A tryptophan in a loop near the N-terminus marked this site on the target, a DUF6011 domain-containing protein from Streptomyces. The site also took in hydrophobic helix residues and a short strand flanked by arginines. The binder was a 118-residue nanobody. Nothing was measured experimentally: all structures and effects on binding were computational predictions.

Target sequence: MGAPTIDWPELDAVEDGYYAILDPDDQSTVTYWRRVRTPRVNSLRAWPAKACYGPPIPLRSQLPENPGARIEFVSAWSKKRRTYLDRIVSAIAAQPEVAARCFADLRTRCWSCGRALRDETSKTLGIGPECRSGMDPAALARYCTPEVGKAHAAHLATLRAALPAAGR

Starting nanobody: QVQLVESGGGLVQAGGSLRLSCAASGSTFSTYKMGWYRQAPGKQRDFLAVIRSSGRAAYADSVKGRFTISRDNAKNTAYLQMNSLKVEDTAVYYCAAILESSPFTSYWGQGTQVTVSS

A model of the two together, with the target as the first chain:
Amino acid sequence: MGAPTIDWPELDAVEDGYYAILDPDDQSTVTYWRRVRTPRVNSLRAWPAKACYGPPIPLRSQLPENPGARIEFVSAWSKKRRTYLDRIVSAIAAQPEVAARCFADLRTRCWSCGRALRDETSKTLGIGPECRSGMDPAALARYCTPEVGKAHAAHLATLRAALPAAGR
Amino acid sequence: QVQLVESGGGLVQAGGSLRLSCAASGSTFSTYKMGWYRQAPGKQRDFLAVIRSSGRAAYADSVKGRFTISRDNAKNTAYLQMNSLKVEDTAVYYCAAILESSPFTSYWGQGTQVTVSS
């Protein structure tokens, strides 16, 4: 129903929400992503809005002066960035329910809408009462299976080991 | 976040021409490449043309020489000039804005119907 994903079709199956995965280029960094897909918007954005992950976009001053060298530089950067994005998509799409629950645990925020979780039931489930009541029960049940619980615990342990000591 | 509004669709005879417009609002237009896509009933959405903020364009082989994408950065508008139209060009045409720094992010219009009669 939503707009198609350009270049990464497996994201079409990733539900709207928030996701936490290990940075594929830096095992000491957790990355967070917001998925939005409607008929008018298709995005997977770094979260929070100011976060920047992966190969940095070259500054103008970093570009070689020679035109041929510049083309090679931009081409090499584009390939590195594409590879990085492929790994991000693969990590989220492999087990999106797991990545979503880990987001909620690490940020104490609803994996569906991103709002802070206040009560203990919502913190345990990773999703607030309004989002629970509005979600298709079958879709919500996919996040609560024993299989997801096992994978969630393992993934969460990996992410927590990567976090800085300050708990960010 | 950018909002896109397509216009210019309609009914046209085979061999005819049509110009589609895509007005963008709500964000910095120069940070996006602009694209045109189409979707016939029961088919996947097909790429037609893309134009970068620099003006550099690329086309699908199926429309090269017949379709021209352009943009007016001062008006925040992209265009698709369609010439030598064929019945198989009948589809809903969609405008897309794709963030150049983060190609995960695309915004889409609601589409405009183009119908080519024989």

Numbering ran sequentially along each chain and followed no antibody scheme. In the starting model, CDR3 residues P103 and F104 lay against the target's W8 and L85, while binder S106 and W108 paired their backbones with target N42 and R40. Framework residues Y37 and R45 of the binder touched target I6 and P4, respectively. Each variant was made from the incumbent, the best design so far, and compared with it.

## Variant 1: T105I

Binder T105, which rested against S43 in the target strand, became isoleucine. The variant was predicted to bind far less tightly than the incumbent, and it could not be placed reliably on the target. The substitution removed a hydroxyl and added a little bulk, but the original contact did not explain so large a loss.

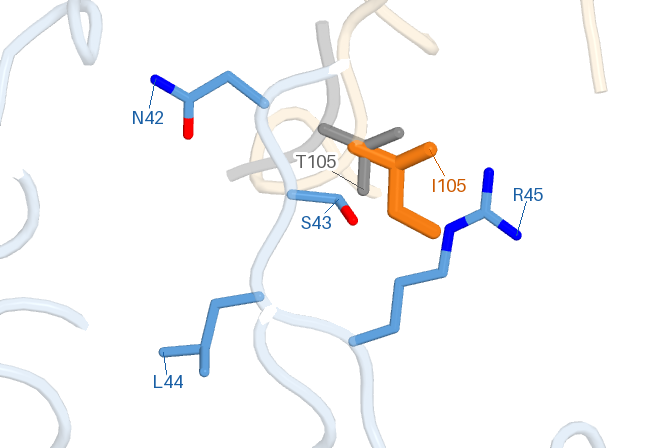
T105I overlaid on the incumbent's pose near target S43 and R45, with the old side chain gray, the new one orange and target residues blue. Each close-up shows one of several predicted models, with close polar atoms joined by dashes; some don't hold up in repeat predictions, and the text doesn't count them.

## Variant 2: Y107I

Isoleucine replaced CDR3 residue Y107, which lay against target V41 and hydrogen-bonded to target R45. Under this variant, the modelled interaction was disfavoured. No dependable pose emerged. Isoleucine has neither the ring nor the hydroxyl of tyrosine, and either might have been missed.

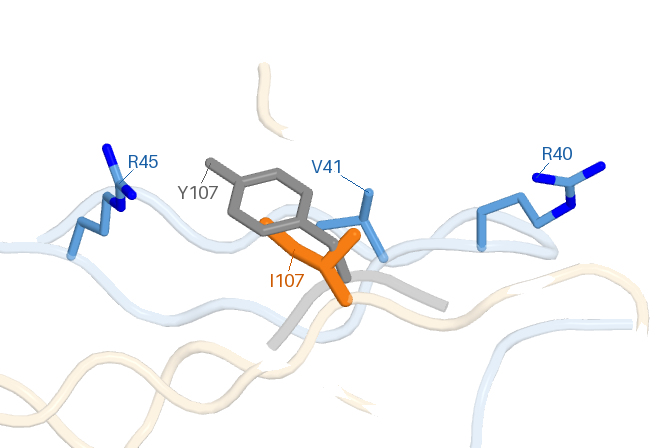
Y107I beside target R40, V41 and R45.

## Variant 3: F104L/T105I

Binder F104 sat in a hydrophobic pocket formed by target W8, W33, L44, L85 and V89. It became leucine, while T105, next to target S43, became isoleucine. With the binder so modified, predicted affinity fell steeply, and the binding geometry was uncertain. T105I had already done badly alone, so the result said little about leucine at 104.

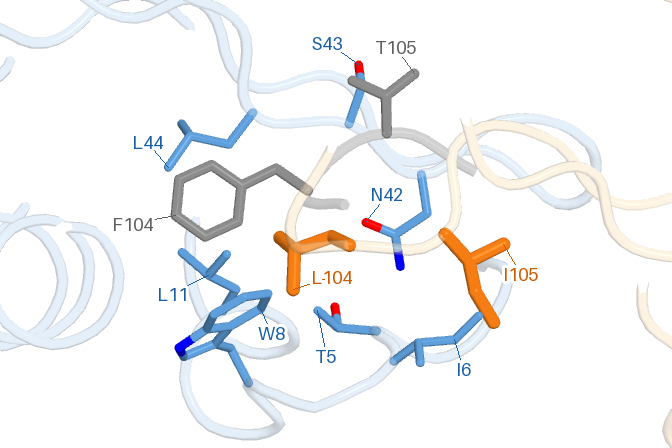
F104L/T105I superimposed on the incumbent's pose, with target W8, L11, S43 and L44.

## Variant 4: F104Y/T105S

This pair added a hydroxyl to the binder's ring in the pocket and removed a methyl from the threonine touching target S43. For predicted binding, F104Y/T105S was detrimental. New contacts could not be assigned with confidence. Burying a hydroxyl among hydrophobic side chains may have been costly, although the serine could also have contributed.

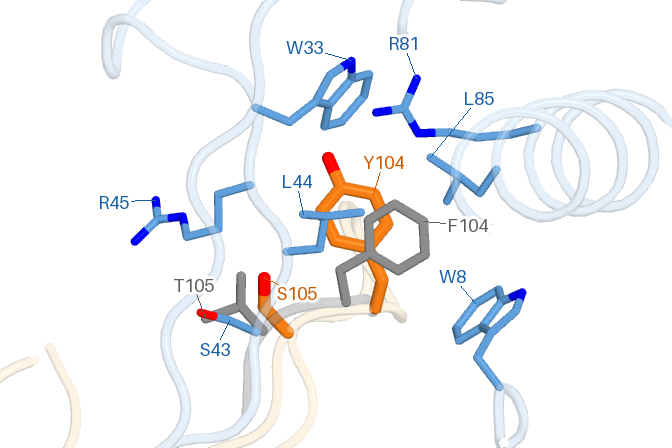
F104Y/T105S among target W8, W33, S43, L44 and L85.

## Variant 5: I98M/F104W

Methionine replaced CDR3 residue I98, which touched target I6, and tryptophan replaced F104 in the pocket. As far as modelled binding went, the pair was strongly detrimental, leaving no trustworthy pose. The indole may have been too bulky, but its effect could not be separated from that of the more flexible methionine.

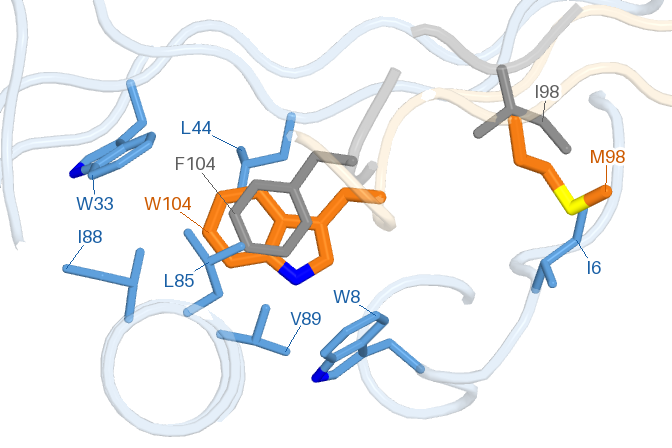
I98M/F104W with target I6, W8, W33, L44 and L85.

## Variant 6: P103L/S106K

Binder P103, in contact with target W8 and L85, became leucine. S106, which bonded to the backbone of target N42 through both its own backbone and its hydroxyl, became lysine. The computed verdict was a severely impaired binder with no settled position. Losing proline's rigidity could have loosened the loop, and lysine was unlikely to reproduce serine's short reach to the strand.

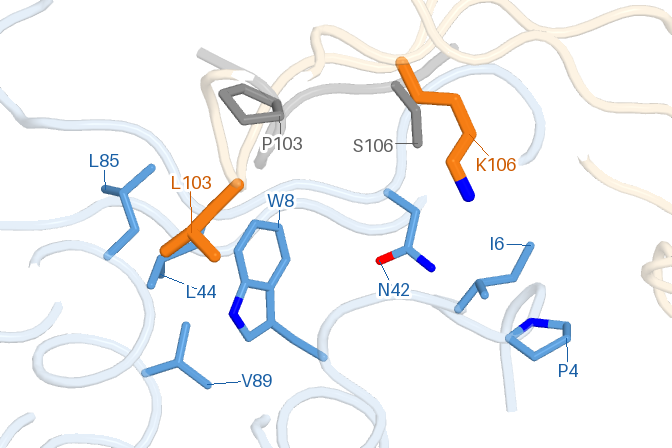
P103L/S106K near target I6, W8, N42 and L85.

## Variant 7: Y107V

Valine took the place of the binder tyrosine that contacted target V41 and R45. The variant was expected to bind much less tightly than the incumbent, and its placement was unresolved. Together with Y107I, this suggested that a short, branched side chain could not stand in for tyrosine along the strand.

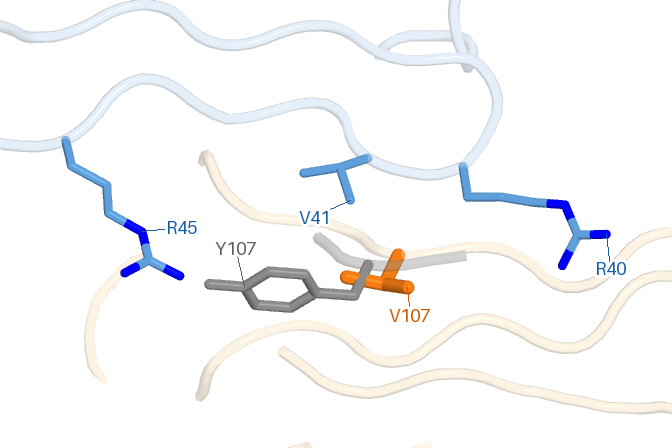
Y107V alongside target R40, V41 and R45.

## Variant 8: F104Q/T105W

The binder's pocket residue F104 became glutamine, and T105, against target S43, became tryptophan. Under this variant, the predicted interaction was heavily disfavoured. There was no reliable complex to inspect. A polar amide in a hydrophobic pocket and a large ring beside the strand were both plausible liabilities.

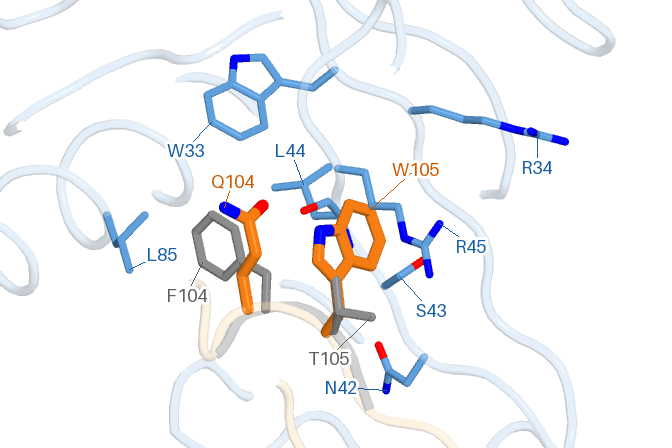
F104Q/T105W placed on the incumbent's pose, with target W33, S43, L44, R45 and L85.

## Variant 9: P103R/F104Y

Arginine and tyrosine replaced binder P103 and F104, which shared contacts with target W8 and L85. Through these substitutions, computed affinity fell, and the pose became uncertain. Both brought polar groups to a hydrophobic patch, which may have accounted for the loss. The starting design remained the incumbent.

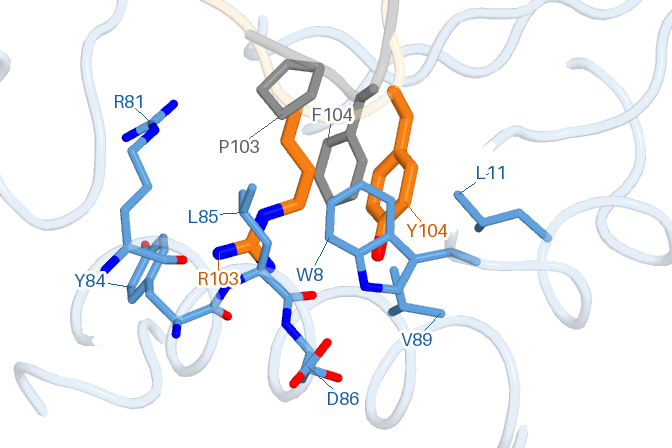
P103R/F104Y overlaid on the incumbent's pose near target W8, R81, L85 and V89.

## Variant 10: S102E/T105I

CDR3 residue S102, which had no lasting contact with the target, became glutamate, and T105, on target S43, became isoleucine. For predicted binding, the pair was beneficial, and it became the incumbent.

I105 touched target R45 as well as S43, while E102 found no consistent partner. Since T105I alone had fared so poorly, the glutamate evidently made the difference in that background, though no direct contact showed how. Longer-range attraction to the site's arginines was one possibility.

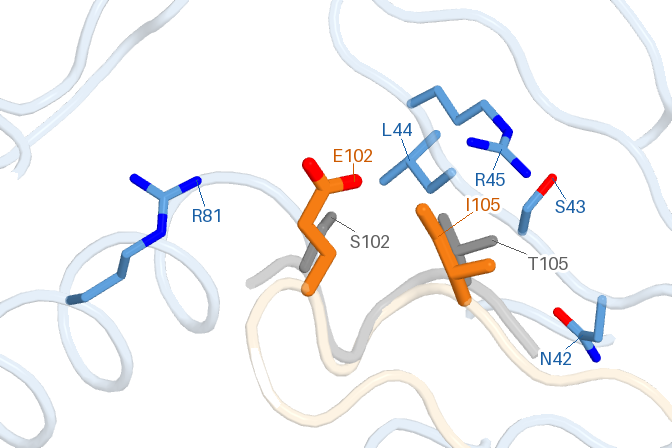
S102E/T105I with target S43, R45 and R81.

## Variant 11: F104W

In the new incumbent, F104 still met target W8, W33, L44, L85 and V89, and it alone was changed to tryptophan. As far as predicted binding went, this was highly detrimental. W104 stayed in the pocket, losing target W33 and reaching I88. The larger ring probably fitted awkwardly despite remaining in hydrophobic surroundings.

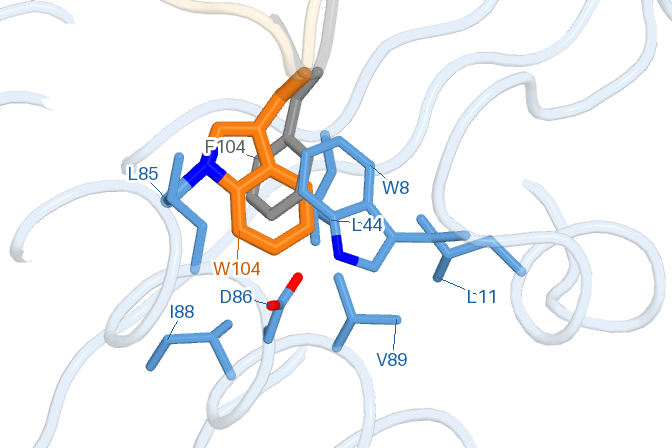
F104W among target W8, L44, L85, I88 and V89.

## Variant 12: I105F/Y107F

Phenylalanine replaced both binder I105, which touched target S43 and R45, and Y107, which touched target V41 and hydrogen-bonded to the same arginine. The predicted verdict was a greatly impaired binder, without a credible pose. Crowding at 105, loss of the hydroxyl at 107, or both could have been responsible.

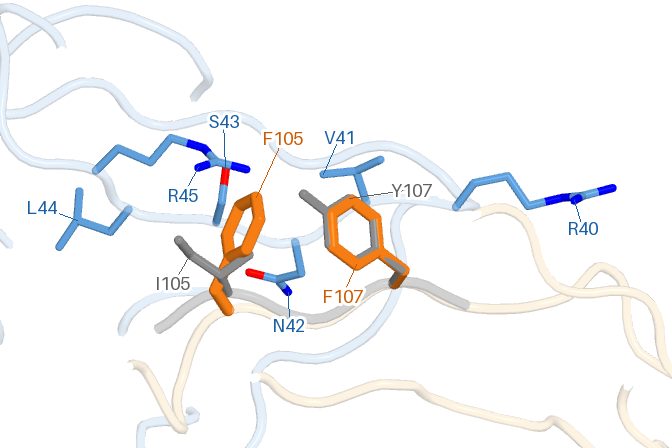
I105F/Y107F superimposed on the incumbent's pose along target V41, S43 and R45.

## Variant 13: F104Y/S106H

Binder F104 in the pocket became tyrosine, and S106, the partner of target N42, became histidine. The variant was predicted to bind far more weakly than the incumbent, and its contacts could not be established. Every variant containing F104Y had lost, consistent with a pocket that disfavoured polar groups, but each carried a second substitution. Here histidine also removed the hydroxyl that bonded to the strand.

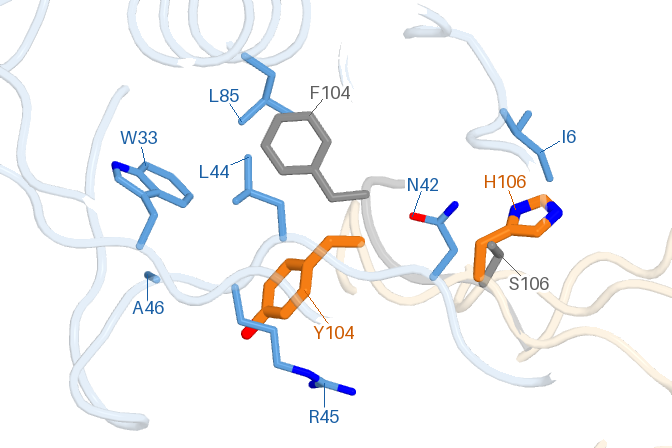
F104Y/S106H set on the incumbent's pose near target W33, N42, L44 and L85.

## Variant 14: Y107F

This substitution removed only the hydroxyl from binder Y107, the residue lying on target V41 and hydrogen-bonding to target R45. Under Y107F, the modelled interaction was strongly disfavoured, with no well-defined pose. A ring alone was apparently insufficient. The missing hydrogen bond offered a shared explanation for the losses with isoleucine, valine and phenylalanine.

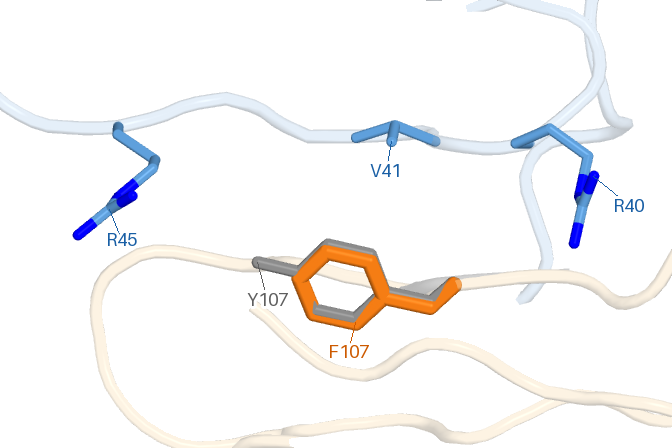
Y107F next to target R40, V41 and R45.

## Variant 15: I98R/I105L

Binder I98, against target I6, became arginine, and I105, against target S43 and R45, became leucine. With these modifications, predicted affinity rose, and the variant became the incumbent, retaining S102E.

R98 kept the contact with target I6 and added a salt bridge to D7, a combination that suited arginine's long aliphatic stem and charged tip. L105 touched target R45 but no longer S43, and binder E102 now formed a salt bridge with that arginine. The new charge pairs probably helped, although neither substitution was tested alone.

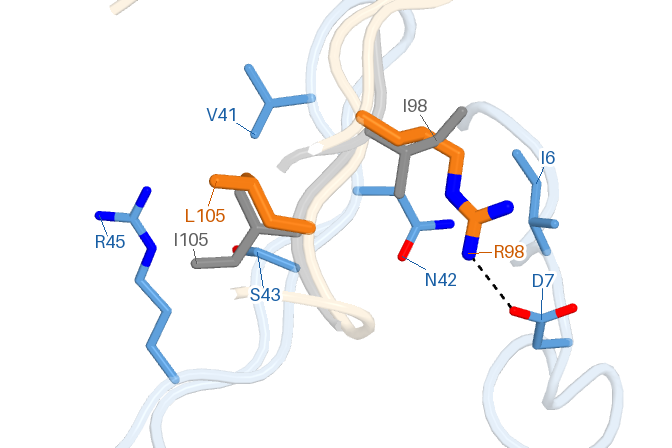
I98R/I105L with target I6, D7, S43 and R45.

## Variant 16: L105F

Binder L105, resting against target R45, became phenylalanine. For computed binding, L105F was very detrimental, and the nanobody could not be positioned with confidence. This single substitution supported the inference that an aromatic ring was too bulky here, in line with the earlier pairs containing F105 or W105.

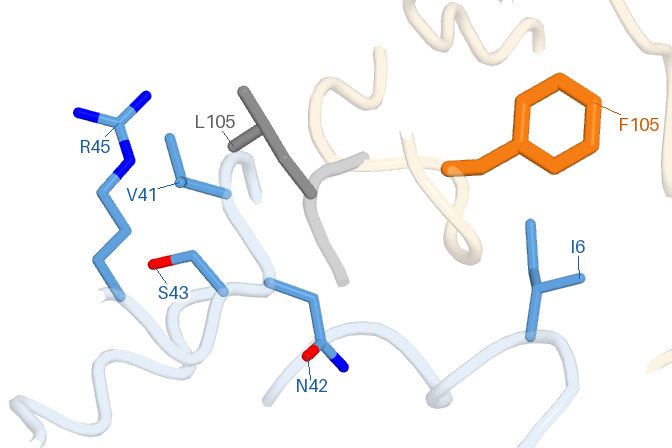
L105F overlaid on the incumbent's pose beside target V41, S43 and R45.

## Variant 17: L105D/S106E

Acidic residues replaced binder L105, on target R45, and S106, whose backbone paired with target N42. As far as expected binding went, the pair was severely detrimental and gave no reliable geometry. A nearby arginine was evidently not enough to make these acids useful. They may have cost hydrophobic contact, disturbed the backbone pairing or repelled binder E102.

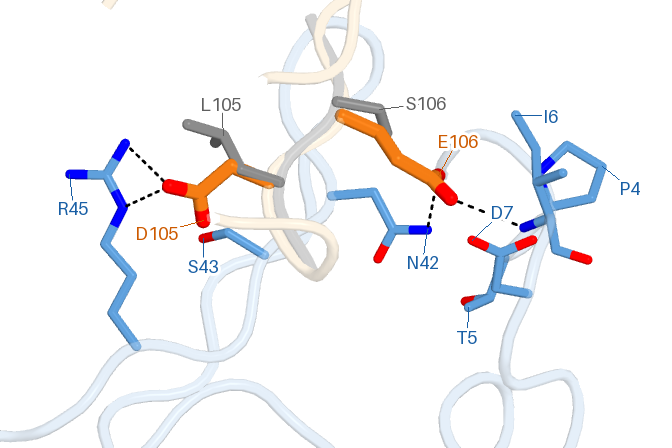
L105D/S106E near target I6, D7, N42, S43 and R45.

## Variant 18: F104L

Leucine replaced binder F104, which in this incumbent contacted target W8, L11, W33, L44, L85 and V89. The variant was predicted to bind more tightly than the incumbent and took its place.

L104 gave up target L11 and W33, kept the other pocket contacts and gained a backbone-to-backbone hydrogen bond with target L44. Binder L105 also met target S43. The smaller side chain may have let the loop settle closer to the strand, outweighing a new and potentially repulsive approach of binder K33 and R98 to target R82. Leucine's earlier loss had come in a different background, alongside T105I and without S102E.

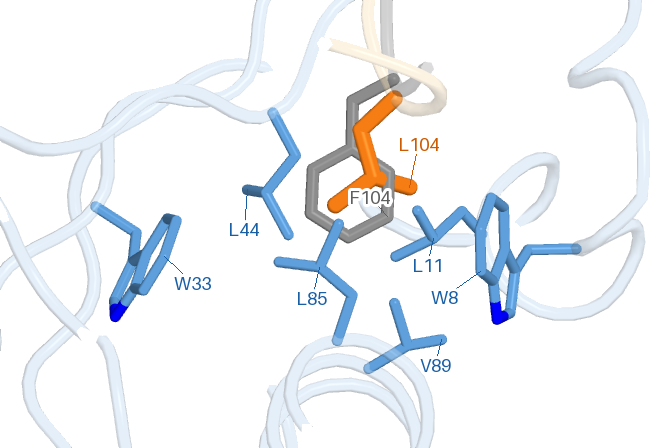
F104L among target W8, L11, W33, L44, L85 and V89.

## The resulting design and the target's preferences

The best design overall carried I98R/S102E/F104L/T105L. It was predicted to bind far better than the starting nanobody, and its interface was modelled with confidence.

Final nanobody: QVQLVESGGGLVQAGGSLRLSCAASGSTFSTYKMGWYRQAPGKQRDFLAVIRSSGRAAYADSVKGRFTISRDNAKNTAYLQMNSLKVEDTAVYYCAARLESEPLLSYWGQGTQVTVSS

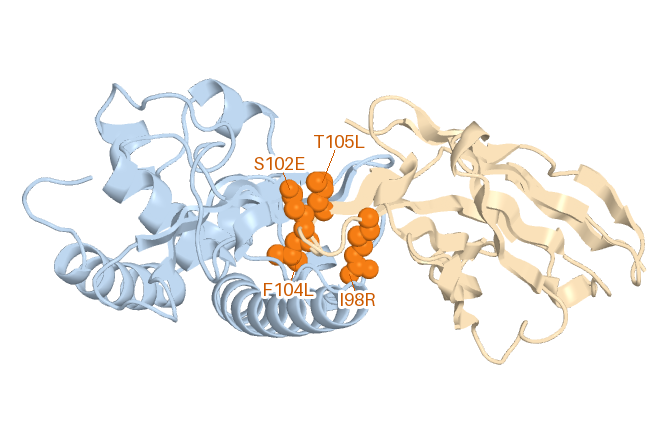
The whole final complex, with the target pale blue, the binder pale orange and side chains that differ from the start as orange spheres.

The predictions favoured a CDR3 that ran along the target strand and placed a hydrophobic side chain in the pocket beside target W8. Binder L104, S106 and framework W108 paired their backbones with target L44, N42 and R40, and W108 also covered target A3, P4 and I6. At 104, leucine did best once the other substitutions were present, with phenylalanine also workable. Position 105 suited a medium-sized aliphatic residue when E102 accompanied it.

Around this core, the models favoured specific charge pairs: binder R98 with target D7, and binder E102 with target R45. Tyrosine was preferred at 107 over every replacement tried, although its hydrogen bond to target R45 was absent from the final model. P103 and S106 also seemed worth keeping, but were only ever changed in double substitutions.

The predictions argued against tryptophan at 104, aromatic rings at 105 and removal of the hydroxyl at 107. On the weaker evidence of paired substitutions, they also disfavoured polar side chains in the pocket and adjacent acids at 105 and 106.